Interviewer: This site mixes acidic side chains and a lysine with exposed aromatic and proline rings, so a binder has to deal with charged and greasy surface side by side. The target is a DUF7683 domain-containing protein from Streptomyces, possibly just one domain of it, and the binder is an antibody Fv.

The target sequence is: MRIVVARYEKDADSPDSVTDLSTVDVNAVSAMLGVPAAELTDVYPLEKPHRSELQRLTGVGLDLDHYEYFLEVLAD

The starting design is: VH: QVQLVQSGAEVKKPGSSVKVSCKASGGSFRLYAISWVRQAPGQGLEWMGGIIPFFGIINYAQKFQGRVTITADESTSTAYMELSSLRSEDTAVYYCARALRRLSSQFGIWGQGTMVTVSS VL: DIQMTQSPSTLSASVGDRVTITCRASRDINMFLAWYQQKPGKAPKLLIYLADDLESGVPSRFSGSGSGTEFTLTISSLQPDDFATYYCQQNGIGTPPTFGGGTKVEIK

Predicted complex (target, then binder):
Amino acid sequence: MRIVVARYEKDADSPDSVTDLSTVDVNAVSAMLGVPAAELTDVYPLEKPHRSELQRLTGVGLDLDHYEYFLEVLAD
Amino acid sequence: QVQLVQSGAEVKKPGSSVKVSCKASGGSFRLYAISWVRQAPGQGLEWMGGIIPFFGIINYAQKFQGRVTITADESTSTAYMELSSLRSEDTAVYYCARALRRLSSQFGIWGQGTMVTVSS
Amino acid sequence: DIQMTQSPSTLSASVGDRVTITCRASRDINMFLAWYQQKPGKAPKLLIYLADDLESGVPSRFSGSGSGTEFTLTISSLQPDDFATYYCQQNGIGTPPTFGGGTKVEIK
């Protein structure tokens, strides 16, 4: 299981930053998103309710005035 | 800025189908949800379904499952909603709306609405 | 499905009044709630997203609050342009969006 945070400029078709979170505790990600760990298989938007916990877990800050962020769960 | 322009008003007979178009301009089309929301005269807003063109993700409200078909054409930046087996209670204004943020349904941009009248 | 219960259904107020509209979700939607304004013959207009974020170009007399299941839209000093119908709408992850029944704000 590989987890990344992808950052997009508004209206952009591709991310301008991708942060690998492969060392993060999956159970903590599950709790932050409110998605059971066994169901973490998709792409999840990161919004202001997630800001505090995401910063704590990963050090990634959310600049939601300028960017959109997604937590992406990848095979492998 | 993103704008949504819908096809014109329609008058339909019961049992027929209607297909409404929604053309987007001025921004990314394929990564944002386009939803269809209807409003019967004097009534509230009712979400019918939506599509995220890039992901091919289509969701329908349970009430309309089996009668509504939502599609998109990325080459023309146009979404379509087709409602079949029309009844008089389907008389409504049909709006398309684009999500403000990806993978969400906060409708920041709305089309002008398309009046569909179903009369015998 | 998440039901959105909006109250009151109709509200009479005067220019300058503080107006409060409430919206209750049938289960926890975190902060995934939007508020819309609609005038007769027009498309809805987004006012507030994520419970308390003001959309660009919306006057600062509009504010939103709440999380979980209970939410409030407040107009601090009602203006003539604010007589309209207001809708809440949930957009929780993994649920179909649903709207409240609307609140019509009328001149007293």

How should we read what follows?

Designer: Every structure and binding outcome here is computed, with nothing measured. H: and L: mark the antibody's heavy and light chains, each numbered sequentially, and residues without a prefix belong to the target. Each step is compared with the template, the best design up to that point.

Interviewer: We begin with H:R102Q, in CDR-H3. H:Arg102 lies against Tyr8, Glu68 and Phe70, hydrogen-bonds to the backbone of Glu9 and Ala12, and holds Glu68 through a salt bridge and its own backbone. Is the variant predicted to be worse at binding than the template?

Designer: Yes, it is worse, and it has no reliable placement on the target. Glutamine can donate hydrogen bonds, but it is shorter and neutral, so it probably cannot reach the loop backbone while also satisfying Glu68.

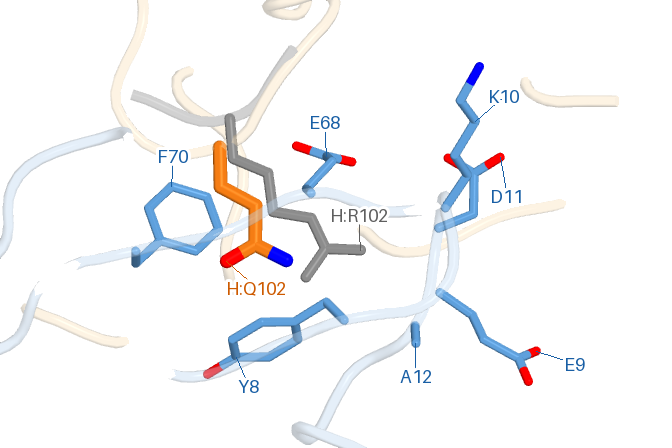
H:R102Q beside the target's Tyr8, Glu9, Ala12, Glu68 and Phe70, with the old side chain gray, the new one orange and target residues blue. Dashes in these pictures mark polar contacts in a single prediction; the text goes by what most predictions agree on, which may be fewer bonds.

Interviewer: Next is L:D53L. In CDR-L2, L:Asp53 rests against Lys48 and forms a salt bridge with it. Does the variant hold on more tightly?

Designer: Seemingly not; its predicted grip loosens sharply, and the binding geometry becomes uncertain. Leucine could touch the lysine's hydrocarbon stem, but offers nothing to its charged tip, which is the likely problem.

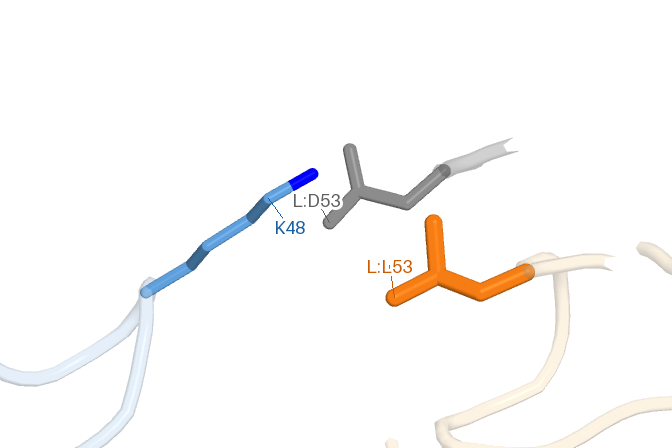
L:D53L next to the target's Lys48.

Interviewer: Now H:S28T, H:I58T and H:L103S together. H:Ser28 touches Asp11, H:Ile58 has no lasting target contact, and H:Leu103 sits on Val43, Pro45 and Phe70. Are they tolerated without loss of affinity?

Designer: No, predicted affinity is lost, and no dependable complex emerges. Putting a small polar serine on that hydrophobic patch is a plausible cause, though the three changes cannot be separated.

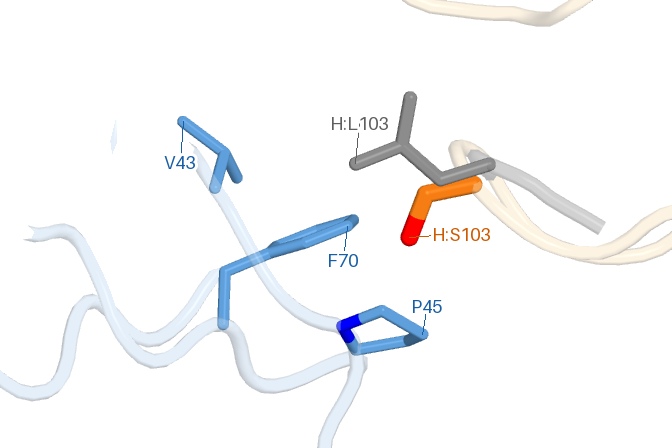
H:L103S with the target's Val43, Pro45 and Phe70.

Interviewer: Then L:M31G, L:E55Q and L:T95Y. L:Met31, in CDR-L1, leans on Lys48 and Pro49, while the other two make no steady contact. Is this variant going to bind worse?

Designer: No, about equally in the prediction, so the template stays. None of the new residues engages the target, and L:Asn30 loses touch with Pro49. That edge packing looks dispensable, unless the other changes compensate.

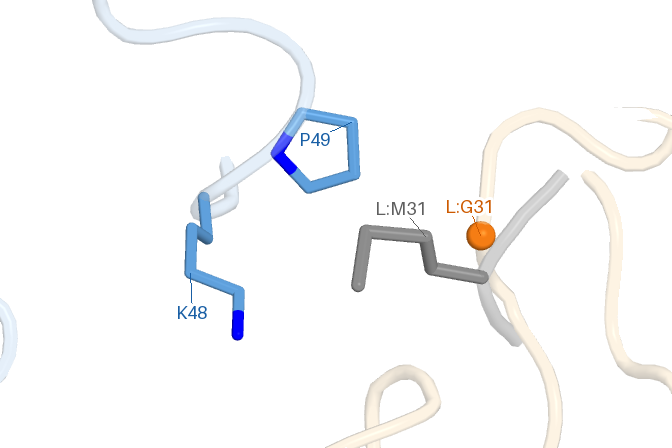
L:M31G near the target's Lys48 and Pro49.

Interviewer: Take H:R30Y, H:R102P and L:F32G. H:Arg30 pairs with Asp13, H:Arg102 has its network around Glu68, and L:Phe32 covers Glu47 and Pro49. After these changes, how well does the antibody bind?

Designer: Probably far less well, with no trustworthy pose predicted. Both positive charges go, an aromatic ring disappears, and proline has no backbone NH to donate. Any of these could contribute.

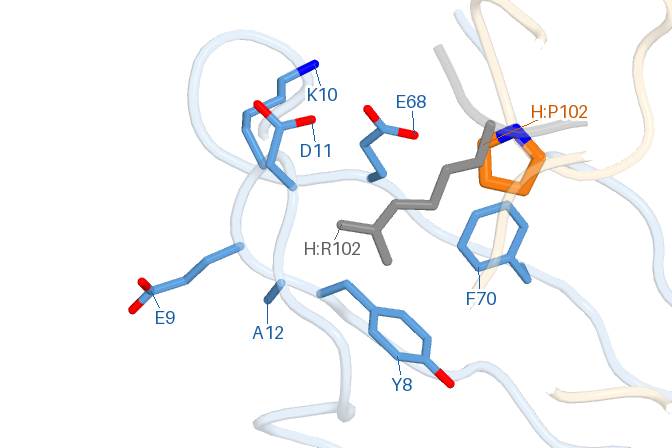
H:R102P among the target's Tyr8, Glu9, Ala12, Glu68 and Phe70.

Interviewer: What happens to affinity with L:F32L alone, replacing that ring against Glu47 and Pro49?

Designer: Predicted affinity falls steeply, and the antibody no longer docks convincingly. Leucine is still hydrophobic, so shape seems to matter. A flat aromatic face can lie against a proline ring in a way that a branched side chain cannot.

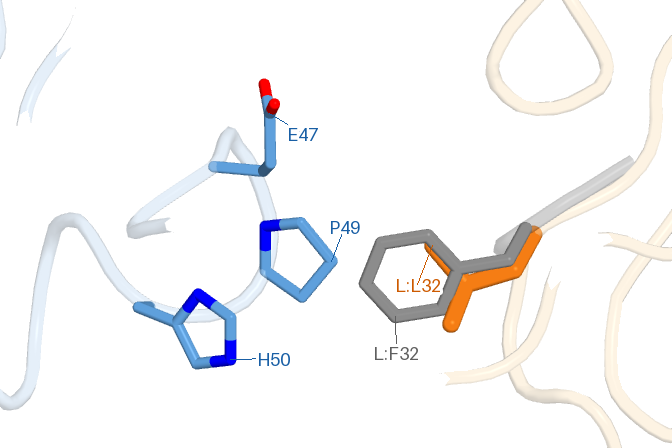
L:F32L beside the target's Glu47, Pro49 and His50.

Interviewer: Consider H:S104T. H:Ser104 is in CDR-H3 but has no steady hold on the target. Is the variant predicted to be worse at binding than the template?

Designer: No, it is better, and it becomes the template. H:Thr104 packs against Pro45, and H:Tyr32 gains a hydrogen bond to Asp11. Threonine keeps the hydroxyl and adds a methyl group, which plausibly fills a small gap by the proline.

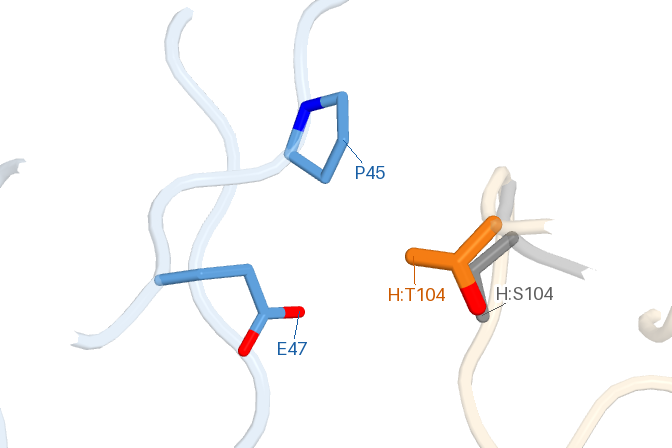
H:S104T near the target's Pro45 and Glu47.

Interviewer: Next, H:R101L. In this template H:Arg101 forms a salt bridge with Glu47 and a hydrogen bond to the Tyr67 backbone, but also sits near the like charge of Lys10. Does the variant hold on more tightly?

Designer: Seemingly not; its modelled grip is much looser, and its position is unresolved. Leucine can make neither polar bond, and those apparently outweigh any relief from repulsion.

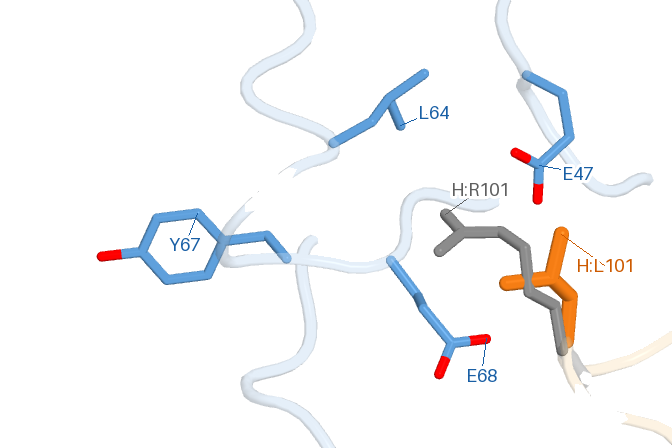
H:R101L with the target's Glu47, Leu64, Tyr67 and Glu68.

Interviewer: Now H:F54I and H:I58L in CDR-H2, with L:T95N in CDR-L3. None of the original residues steadily touches the target. Are the changes tolerated without loss of affinity?

Designer: Yes, and predicted affinity even improves, so all three enter the template. The new residues make no steady contact either, which leaves the gain unexplained. Loop shape may be involved, but no single change can take the credit.

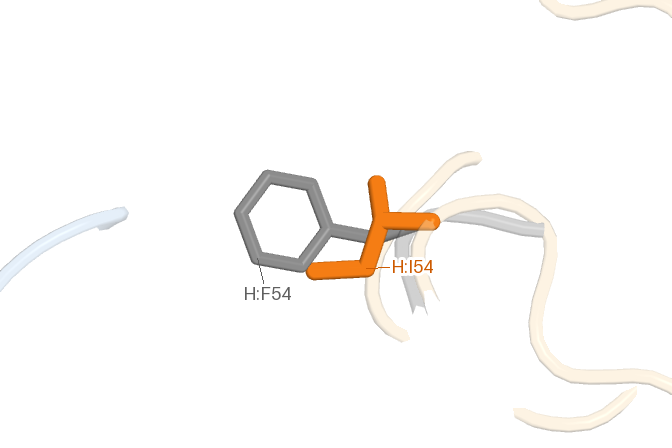
H:F54I, with no target residue close enough to draw.

Interviewer: Then H:L31F, H:R102K and L:F32N. H:Leu31 touches Asp11, H:Arg102 links Glu68 to the loop backbone, and L:Phe32 now meets Glu47, Pro49 and His50. Is this variant going to bind worse?

Designer: Yes, far worse by prediction, with no settled pose. Lysine keeps the charge but lacks arginine's flat, multi-donor head. Still, losing the L:Phe32 ring has already been costly on its own, so we cannot pin this on lysine.

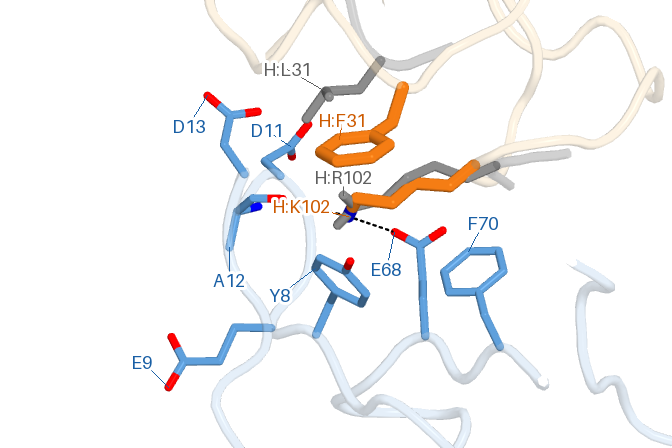
H:R102K and H:L31F with the target's Tyr8, Asp11, Asp13, Glu68 and Phe70.

Interviewer: L:M31G returns by itself, removing the side chain that touches Lys48 and Pro49. How well does the antibody bind afterward?

Designer: Probably about as well as before, by the model, and the template keeps its methionine. Glycine makes no steady contact and L:Asn30 leaves Pro49, but L:Leu50 now packs there. The neighborhood seems able to rearrange around the missing side chain.

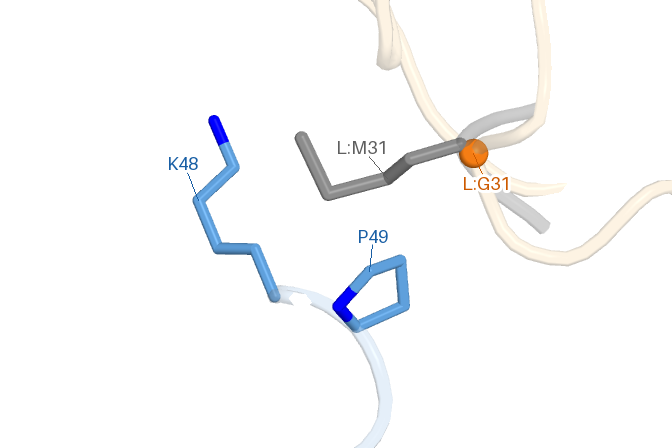
L:M31G beside the target's Lys48 and Pro49.

Interviewer: What happens to affinity with H:T104R, L:N30R and L:F32L? H:Thr104 touches Pro45, L:Asn30 touches Pro49, and L:Phe32 spans Glu47, Pro49 and His50.

Designer: Computed affinity drops a long way, and no clear binding mode remains. L:F32L was very damaging alone and could account for this, so we learn little about either arginine.

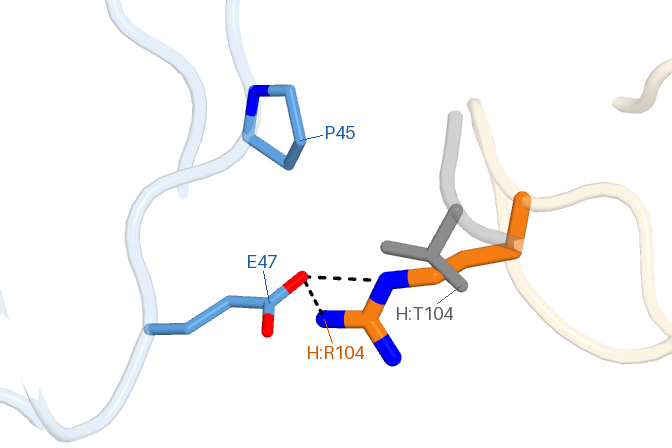
H:T104R near the target's Pro45 and Glu47.

Interviewer: Now H:R101Y. H:Arg101 lies against Glu47 and Glu68, pairing with the former and bonding to the Tyr67 backbone. Is the variant predicted to be worse at binding than the template?

Designer: Yes, much worse, and it cannot be placed with confidence. Tyrosine offers bulk and a hydrogen-bond donor, but like leucine it is neutral. Together the two suggest that this acidic spot calls for a positive charge.

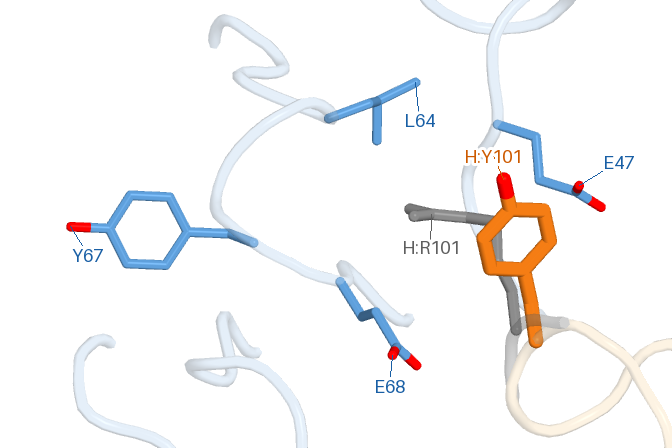
H:R101Y among the target's Glu47, Leu64, Tyr67 and Glu68.

Interviewer: And H:R102H, replacing the arginine that rests on Tyr8 and Phe70 and bonds to Glu9, Ala12 and Glu68? Does that variant hold on more tightly?

Designer: Seemingly not; its predicted grip weakens greatly, with no dependable pose. Histidine is flat and nitrogen-bearing, but short and mostly uncharged at neutral pH, so it probably cannot span the same partners.

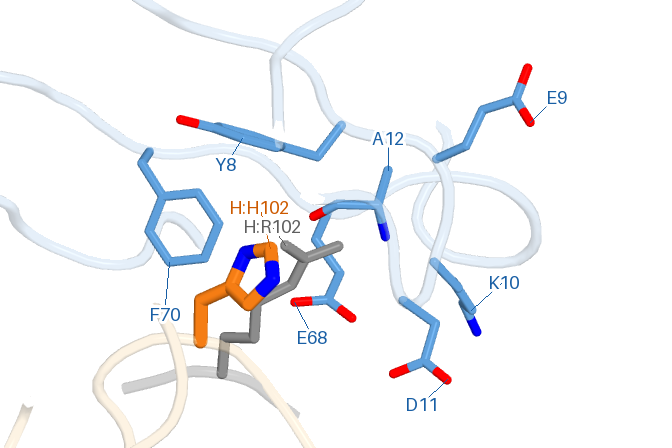
H:R102H with the target's Tyr8, Glu9, Ala12, Glu68 and Phe70.

Interviewer: L:M31E puts an acid where methionine contacts Lys48 and Pro49. Is it tolerated without loss of affinity?

Designer: No, a great deal of predicted affinity is lost. L:Glu31 touches Pro49, as does L:Leu50, but forms no salt bridge with Lys48. Since glycine is tolerated, the methionine's absence is an unlikely cause. I suspect the cost of an unpaired charge in a region already holding L:Asp52, L:Asp53 and the target's Glu47.

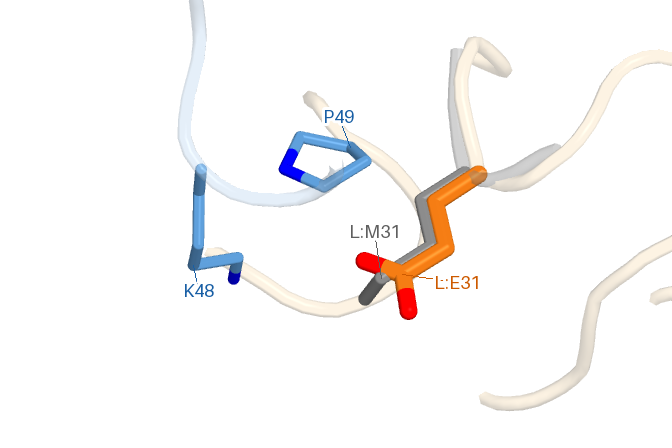
L:M31E next to the target's Lys48 and Pro49.

Interviewer: Next is H:I52L, in CDR-H2, where the isoleucine has no steady target contact. Is this variant going to bind worse?

Designer: No, it is predicted to bind far better, and it becomes the template. H:Leu52 makes no steady contact itself, but H:Leu31 now packs on Ala12, H:Ile54 on Asp13 and H:Phe55 on Tyr8, while H:Tyr32 gives up its hydrogen bond to Glu68. Moving the side chain's branch point may let the neighboring loops settle closer to the target.

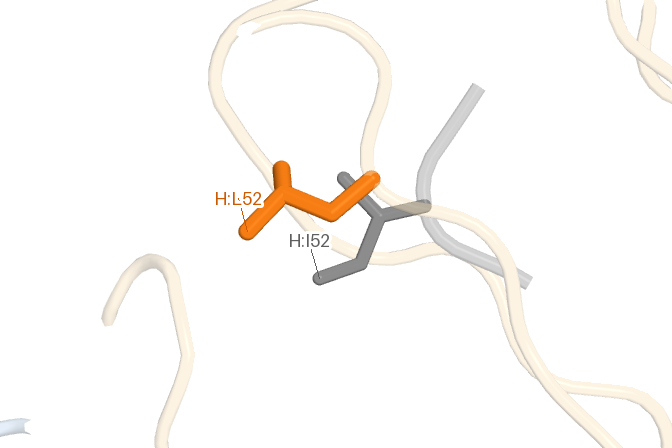
H:I52L, with no target residue near enough to be shown.

Interviewer: In the same loop, H:Gly56 makes no lasting contact. After H:G56D, how well does the antibody bind?

Designer: Probably about as well as before, according to the prediction, so the template is unchanged. The aspartate finds no target partner and presumably faces solvent.

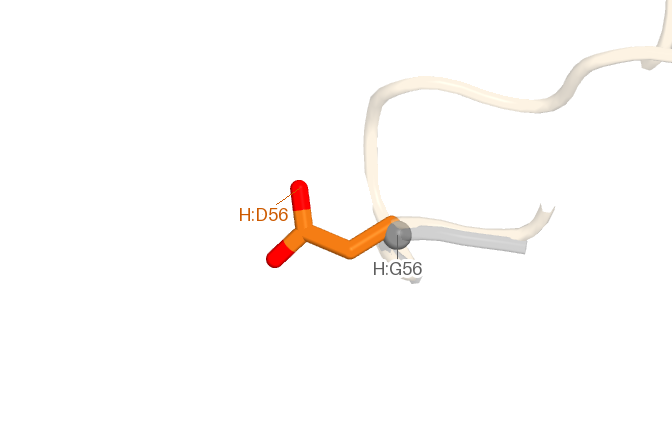
H:G56D, with no target residue in drawing range.

Interviewer: What happens to affinity with H:R102T, given that arginine's packing on Tyr8 and Phe70 and its bonds to Glu9, Ala12 and Glu68?

Designer: Predicted affinity falls heavily. H:Thr102 touches Pro45 and Glu47 instead. H:Ser28 also loses its hydrogen bond to Asp11, H:Leu31 leaves Ala12, and H:Arg101 stops packing on Glu47. Threonine seems too short to anchor the loop, allowing the interface to shift.

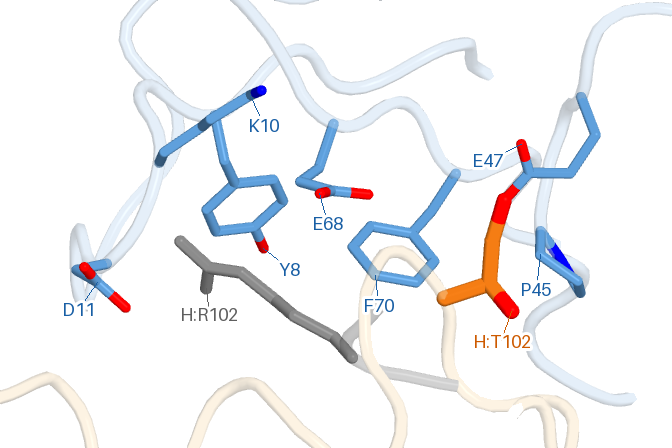
H:R102T with the target's Tyr8, Pro45, Glu47, Glu68 and Phe70.

Interviewer: Which design comes out best overall?

Designer: The one carrying H:I52L, H:F54I, H:I58L, H:S104T and L:T95N. It is predicted to bind far better than the start, with a confidently modelled interface.

Its sequence is: VH: QVQLVQSGAEVKKPGSSVKVSCKASGGSFRLYAISWVRQAPGQGLEWMGGILPIFGILNYAQKFQGRVTITADESTSTAYMELSSLRSEDTAVYYCARALRRLTSQFGIWGQGTMVTVSS VL: DIQMTQSPSTLSASVGDRVTITCRASRDINMFLAWYQQKPGKAPKLLIYLADDLESGVPSRFSGSGSGTEFTLTISSLQPDDFATYYCQQNGIGNPPTFGGGTKVEIK

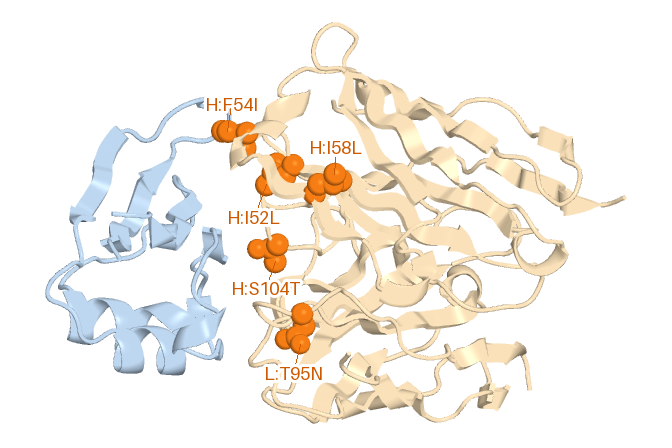
The whole final complex, with the target pale blue, the binder pale orange and side chains that differ from the start as orange spheres.

Interviewer: So what does this target want from a binder?

Designer: The predictions favor arginine at H:102, reaching Glu68 and the backbone of Glu9 and Ala12, and at H:101, pairing with Glu47. They favor an aromatic ring at L:32 against Pro49, and an acid at L:53 that shares Lys48 with L:Asp52. Hydrophobic H:Leu103 and H:Phe55 cover Val43 and Phe70, and H:Arg30 pairs with Asp13, although none of those was changed alone.

Around that core, the predictions reward modest changes in shape: threonine at H:104 and, above all, leucine at H:52, which appears to help its neighbors pack. They leave room for glycine at L:31 and aspartate at H:56. They argue against neutral replacements for the central arginines, losing the L:32 ring or the L:53 charge, and adding an unpaired acid at L:31.